# Tuning a helical minibinder against a Propionibacterium endonuclease domain-containing protein

The surface covered by this 87-residue minibinder was a largely nonpolar patch of helices and loops, bordered by arginines. It belonged to an endonuclease domain-containing protein from Propionibacterium, possibly represented here by a single domain.

Target sequence: MCMTLPGVESALESRYVRNVVRDHALPEGERQVWLGRTRVDCLIPEYGLIIELDGRAHHEHRRFRDMGRDNANLVDRGLVTLRYGWHDVATRPCSVARQLASILHRRGWDGRPRPCKRCREPGPQLH

Starting binder: MSERDKEIGQAFAEFAEDVLEEELREASGKSVKDVSRAERHAALKAIIQAVLEDMKGGWGSLTPEERREVIILEQNLDEVINDYLDQ

Co-folded model of the target and the binder:
């Protein structure tokens, strides 16, 4: 499998920031943050969220190592991990933004997501 | 290819170009603007093929829609890339 290409991870992070976060006016958080001995792709500390971006194509893939790390961050730091793959970010950025906005709202964010040019269905208005 | 299939193909090509842009920048400080159409086409094809092979490596975990995407893209890859580059 060739998904170890360094460009994939960089492209995924850039596309998440551009097409999920900035295009929808979501909180950007802090990128590439060290939590103890491990580094997370994005931390939104005000709302207790870690965003991890997975360059593998399978969405919702949870390796055993990832599960343990995510549980430790929850138990030890009170941080919930959301994992998005390249496929979700590349093909459904508006749905990712809608899910993230919903979670942010439940955690106290009082902003409103902005519809982007890709919002052909009424994602922010419907489900 | 249906209109939805073309939208998915566009998304794959756009992501592949982001990957290519990062790879060129890291390797030589270049941009996709600095390579010929033939070179862009070949590079995008290689990247999308790698992405599709990764998806096939987890075939059982793919949704029916994702499996269909793999099949359709493998059958139409040159057309998808040409349509993207012609924009």
């Amino acid at each position: 499998m060739c998904m170890t290409l360094p460009g994939v991870e960089s492209a995924l992070e850039s596309r998440y920031v551009r097409n999920v976060v900035r295009d929808h006016a979501l909180p950007e958080g802090e990128r590439q943050v060290w939590l103890g001995r491990t580094r997370v792709d994005c931390l939104i500390p005000e709302y207790g969220l870690i965003i991890e971006l997975d360059g593998r194509a399978h969405h919702e893939h949870r390796r055993f190592r990832d599960m343990g790390r995510d549980n430790a961050n929850l138990v030890d730091r009170g941080l919930v991990t959301l994992r998005y793959g390249w496929h979700d970010v590349a093909t459904r950025p508006c749905s990712v933004a809608r899910q993230l906005a919903s979670i942010l709202h439940r955690r106290g964010w009082d902003g409103r997501p902005r519809p982007c040019k890709r919002c052909r269905e009424p994602g922010p208005q419907l489900h | 290819m249906s209109e939805r299939d073309k939208e998915i193909g566009q998304a794959f090509a756009e992501f592949a170009e982001d990957v290519l842009e990062e790879e060129l920048r890291e390797a030589s400080g270049k941009s996709v603007k600095d390579v010929s159409r033939a070179e862009r086409h070949a590079a995008l094809k290689a990247i999308i093929q790698a992405v599709l092979e990764d998806m096939k490596g987890g075939w059982g975990s793919l949704t029916p829609e994702e499996r269909r995407e793999v099949i359709i893209l493998e059958q139409n890859l040159d057309e998808v890339i040409n349509d993207y580059l012609d924009q």

All structures and outcomes were computed rather than measured, with changes in binding read from how a structure prediction model scored each mutant's interface. Each mutant was built on the best design so far, the incumbent, and compared with it. Mutations always refer to the binder.

## Mutant 1: V19I

V19I left predicted affinity about the same. In binder helix 1, valine had rested against target G7 and V8, whereas isoleucine kept only V8. Binder I8 also gained contact with target T91, but with no net benefit, the starting design stayed.

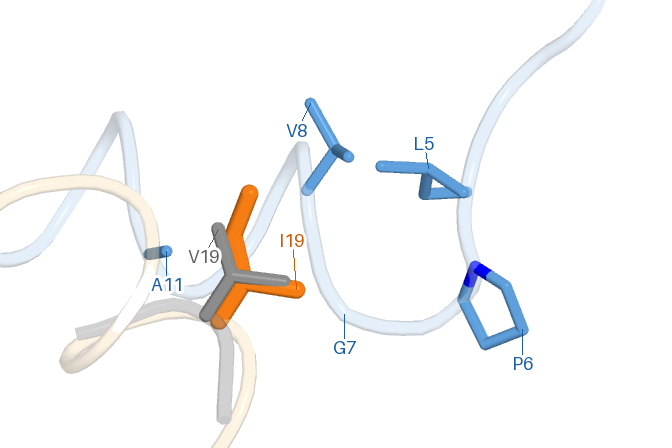
V19I beside target G7 and V8, with the old side chain gray, the new one orange and target residues blue. Here and below, any dashes link polar atoms that lie close in one sampled model; the text follows the consensus of the predictions, so the two can differ.

## Mutant 2: E22V

The E22V mutant was predicted to bind more tightly. This helix 1 glutamate had lain against target S10; valine reached both G7 and S10, and binder F15 gained contact with target V8. A compact nonpolar group probably suited these small, uncharged residues better than a carboxylate. E22V was carried forward.

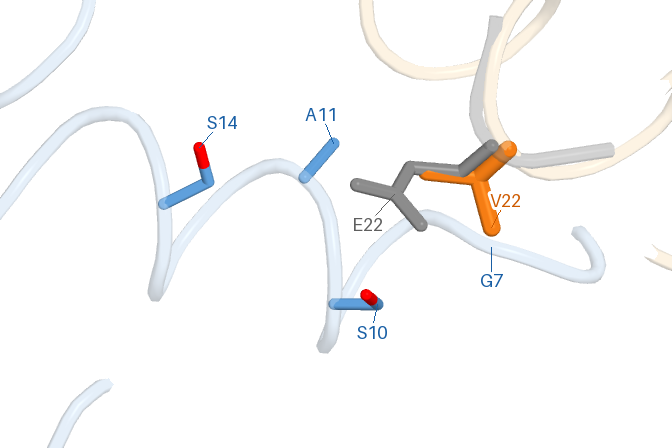
E22V with target G7, S10, A11 and S14.

## Mutant 3: V22N

With V22N, predicted affinity was lower. Asparagine traded valine's packing for hydrogen bonds to target S10 and the G7 backbone. Those bonds may not have repaid the cost of stripping water from an amide, consistent with valine also beating glutamate. Valine stayed.

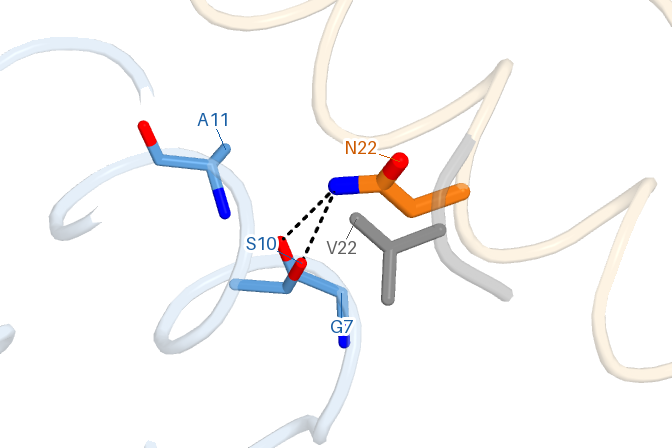
V22N near target G7, S10 and A11.

## Mutant 4: V19I and E53A

Together, V19I and E53A were superior by the score, and both entered the incumbent. Isoleucine again kept target V8 and lost G7, while position 53 in helix 2 had no consistent target contact before or after. The contacts did not explain the gain. V19I alone had been neutral on an earlier background, but E53A was never isolated, so the credit belonged to the pair.

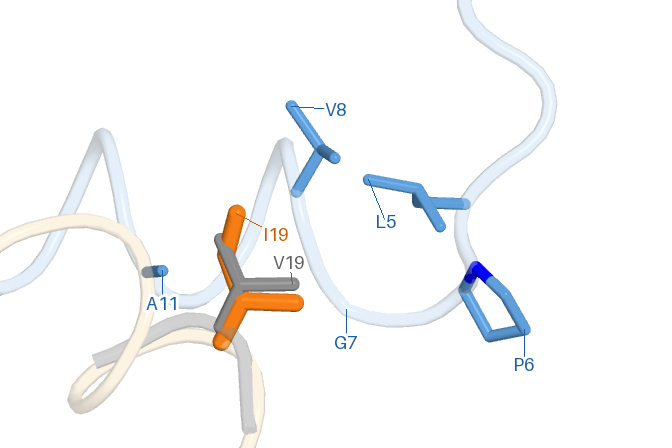
V19I among target L5, P6, G7, V8 and A11.

## Mutant 5: M55G and S61D

Combining M55G with S61D gave a far inferior score, and both were discarded. M55 in helix 2 had packed against target A57 and W86, and binder loop residue S61 had hydrogen-bonded to the target H59 backbone. The mutant could not be placed reliably, leaving its contacts unknown. Glycine removes packing and tends to loosen helices, but the new aspartate could also have contributed.

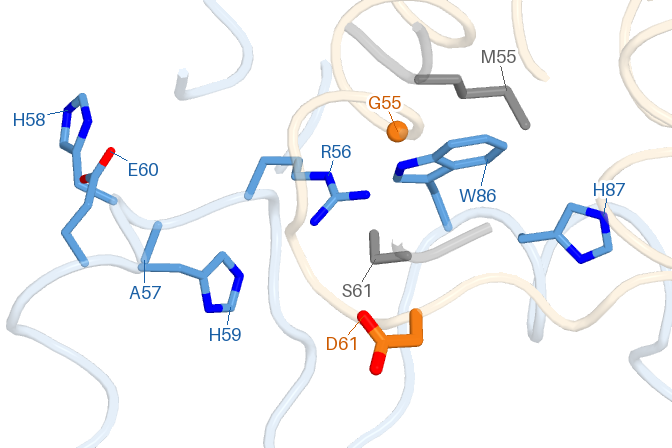
M55G and S61D with target A57, H59, E60, W86 and H87.

## Mutant 6: V51L

Predicted affinity was far higher with V51L, which became the new incumbent. Valine in helix 2 had contacted target W86 alone; leucine spanned W86 and L5. Binder I47 also reached target L5, while binder D54 gained packing with target R56 and a hydrogen bond to W86. Although binder I8 lost its packing against target T91, the longer side chain plausibly filled a hydrophobic gap and seated helix 2 better.

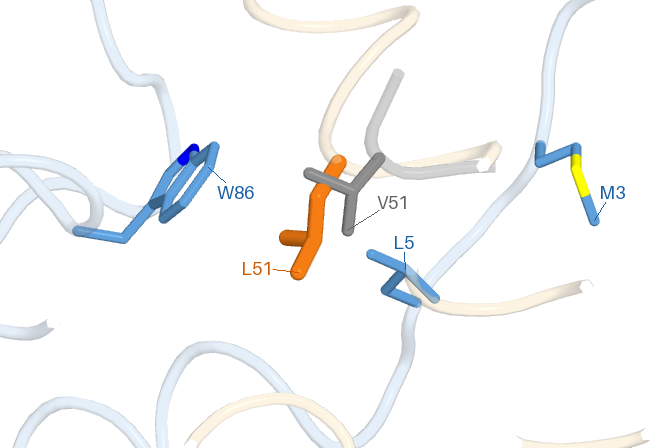
V51L beside target M3, L5 and W86.

## Mutant 7: F15S

F15S was predicted to bind far more weakly and was dropped. From helix 1, phenylalanine had engaged target V8, A11, L12, W86 and A90, whereas serine merely grazed target R15 and A90. The small hydroxyl side chain presumably left that hydrophobic pocket unfilled.

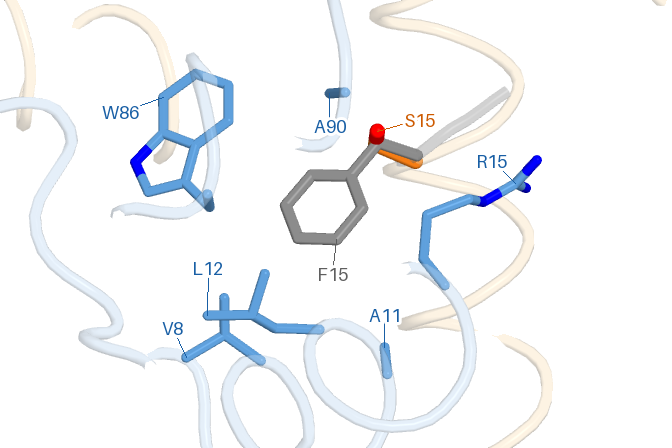
F15S amid target V8, A11, L12, R15, W86 and A90.

## Mutant 8: I19N

By the score, I19N was inferior. Isoleucine's packing against target G7, V8 and A11 gave way to a hydrogen bond with the V8 backbone. Binder E14 also lost its salt bridge to target R15, and binder V22 its contact with target S10. As at position 22, nonpolar coverage seemed more valuable than a hydrogen bond, and isoleucine remained.

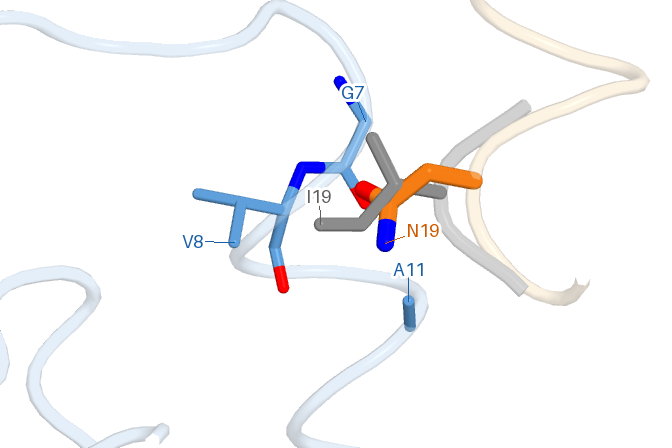
I19N facing target G7, V8 and A11.

## Mutant 9: I8W and D54W

The double mutant I8W and D54W had much lower predicted affinity. In helix 1, I8 had only brushed target T91, while W8 lay against target H87. In helix 2, W54 contacted target L5, V8, R56, A57 and W86 but lacked aspartate's hydrogen bonds to W86 and the A57 backbone. Those lost bonds, or crowding by either ring, could have been responsible. Neither mutation was kept.

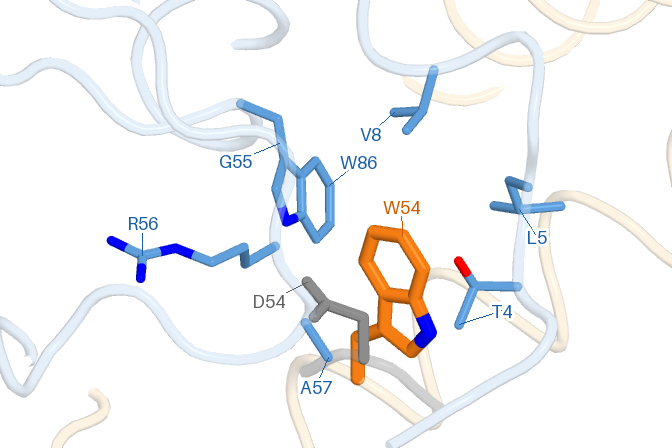
D54W with target L5, V8, R56, A57 and W86.

## Mutant 10: I19V and G58D

I19V plus G58D scored about level with the incumbent, which stayed. Valine retained target G7 and V8 but lost A11. In the binder loop, G58 had skimmed target H58, and aspartate was similarly peripheral to H59, E60 and H61. Position 19 appeared to accept either branched hydrophobe.

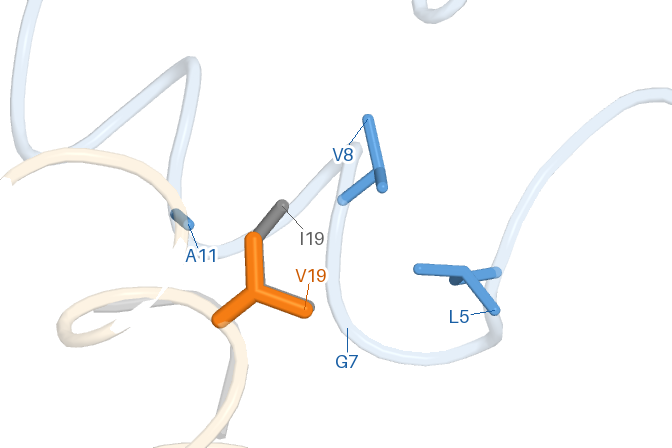
I19V near target L5, G7, V8 and A11.

## Mutant 11: N82D

N82D made no appreciable difference to predicted affinity and was not retained. Neither residue at this helix 3 position made lasting target contact, so the added charge was probably too remote to matter.

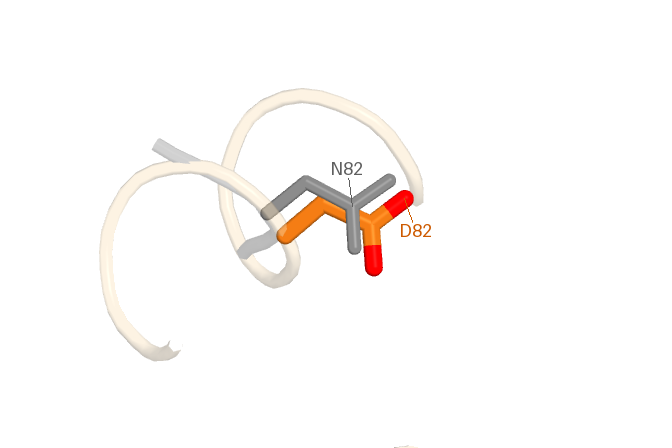
N82D, with no target residue near enough to draw.

## Mutant 12: E23Q and G58E

With E23Q and G58E, the binder was predicted to bind about as tightly as before. In helix 1, glutamine exchanged packing against target P6 for a hydrogen bond to its backbone, while binder I19 lost target G7. The loop glutamate only skirted target H58 and E60, much as glycine had H58. The incumbent stood.

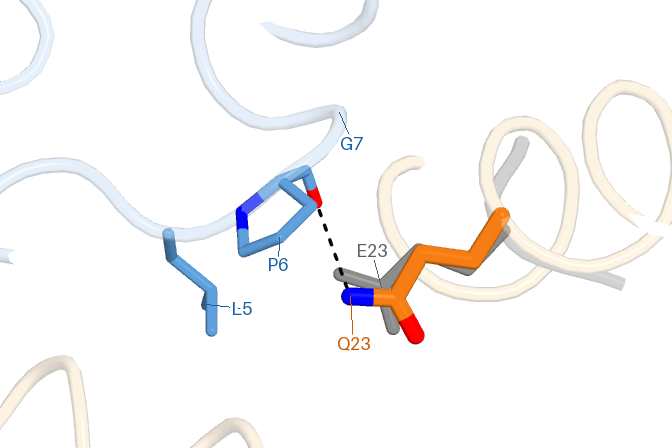
E23Q beside target L5, P6 and G7.

## Mutant 13: A46Y

The score was essentially unchanged by A46Y, which was set aside. Alanine in helix 2 had no persistent target contact, and tyrosine only just reached target T4 and L5. Binder E23 gained contact with target G7. The ring likely buried too little surface to help.

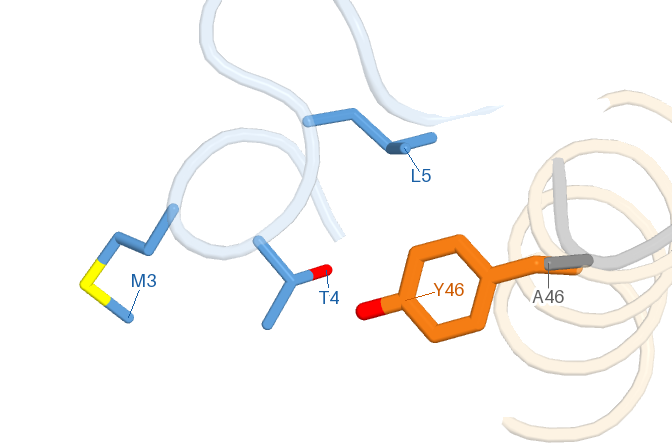
A46Y near target M3, T4 and L5.

## Mutant 14: E14P and I47R

E14P with I47R sent predicted affinity far lower, and the pair was rejected. E14 in helix 1 had formed salt bridges with target R15 and R118, plus a backbone hydrogen bond to R15; I47 in helix 2 had covered target L5. Neither replacement held a target contact. The binder shifted, its F12 losing target H87 and its I19 losing target A11. Proline may have distorted the helix, and arginine may have suited the nonpolar patch poorly, but their effects were not separated.

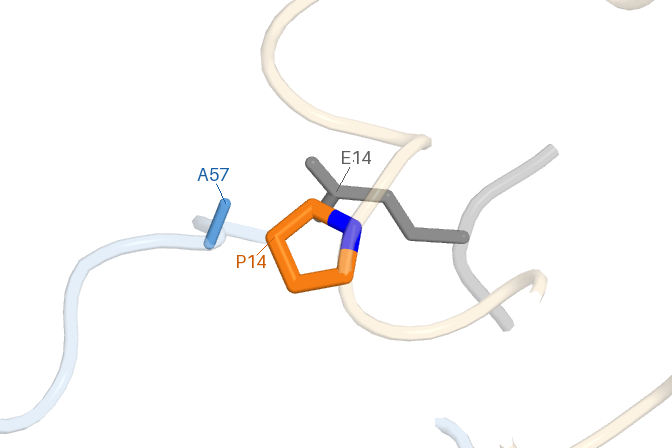
E14P with target A57, the old binder superimposed on the new pose.

## Mutant 15: A11Y

A11Y was neither superior nor inferior by the score and was not adopted. The helix 1 alanine had contacted target T91; tyrosine added A90, P93 and R118, and binder E65 gained a salt bridge to target R92. Why the extra contacts brought no benefit was unclear.

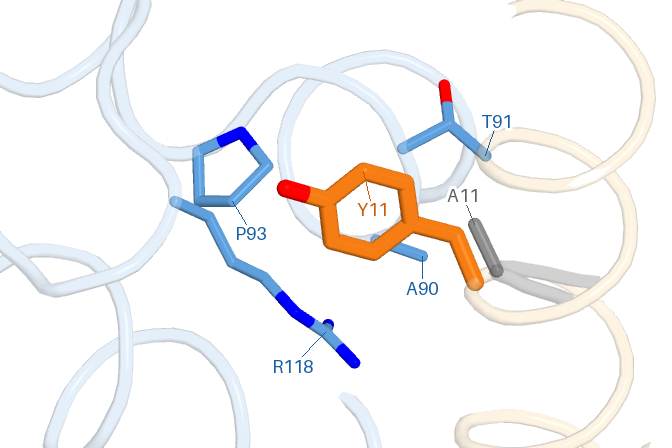
A11Y against target A90, T91, P93 and R118.

## Mutant 16: Q10R

Predicted affinity held roughly steady with Q10R, leaving the incumbent in place. Neither glutamine nor arginine consistently engaged the target, suggesting that this helix 1 position lay outside the interface.

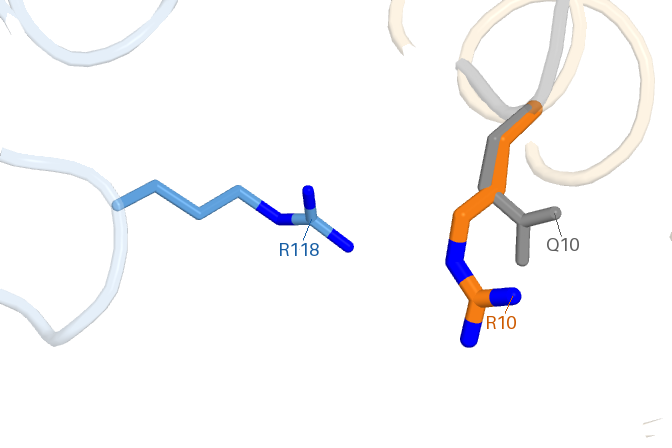
Q10R with target R118.

## What the target wants from a binder

The best design carried V19I, E22V, V51L and E53A. Its interface was confidently modelled, and it was predicted to bind far more tightly than the start.

Final binder: MSERDKEIGQAFAEFAEDILEVELREASGKSVKDVSRAERHAALKAIIQALLADMKGGWGSLTPEERREVIILEQNLDEVINDYLDQ

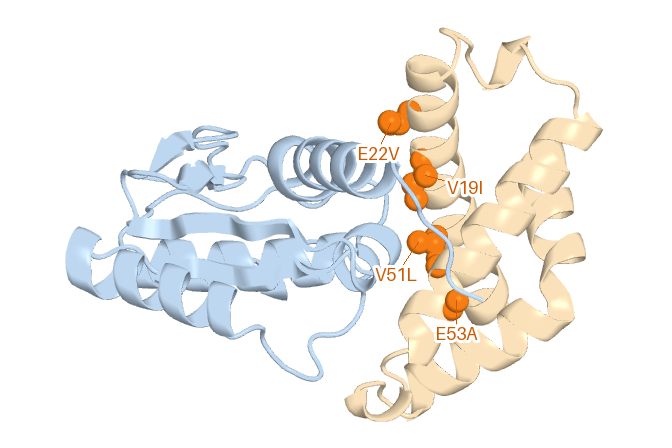
The final complex, with the target pale blue, the binder pale orange and side chains differing from the start as orange spheres.

The predictions favored a hydrophobic center: phenylalanine at binder position 15 in the pocket beside target W86, and leucine at 51 bridging target L5 and W86. Binder F12, I47 and M55 added packing, though none was tested alone. Along target G7 to A11, the preference was for branched nonpolar side chains, with valine or isoleucine at binder position 19 and valine at 22.

Around that center, the best model paired binder E7, E14 and D18 with target arginines, and hydrogen-bonded binder D54 to target A57 and W86 and binder E69 to target H87. Their individual contributions were not established.

The predictions argued against serine at binder position 15 and asparagine at 19 or 22. They also strongly disfavored M55G with S61D, I8W with D54W, and E14P with I47R. Extra bulk or altered charge at the periphery generally changed little, and more contacts alone did not ensure higher predicted affinity.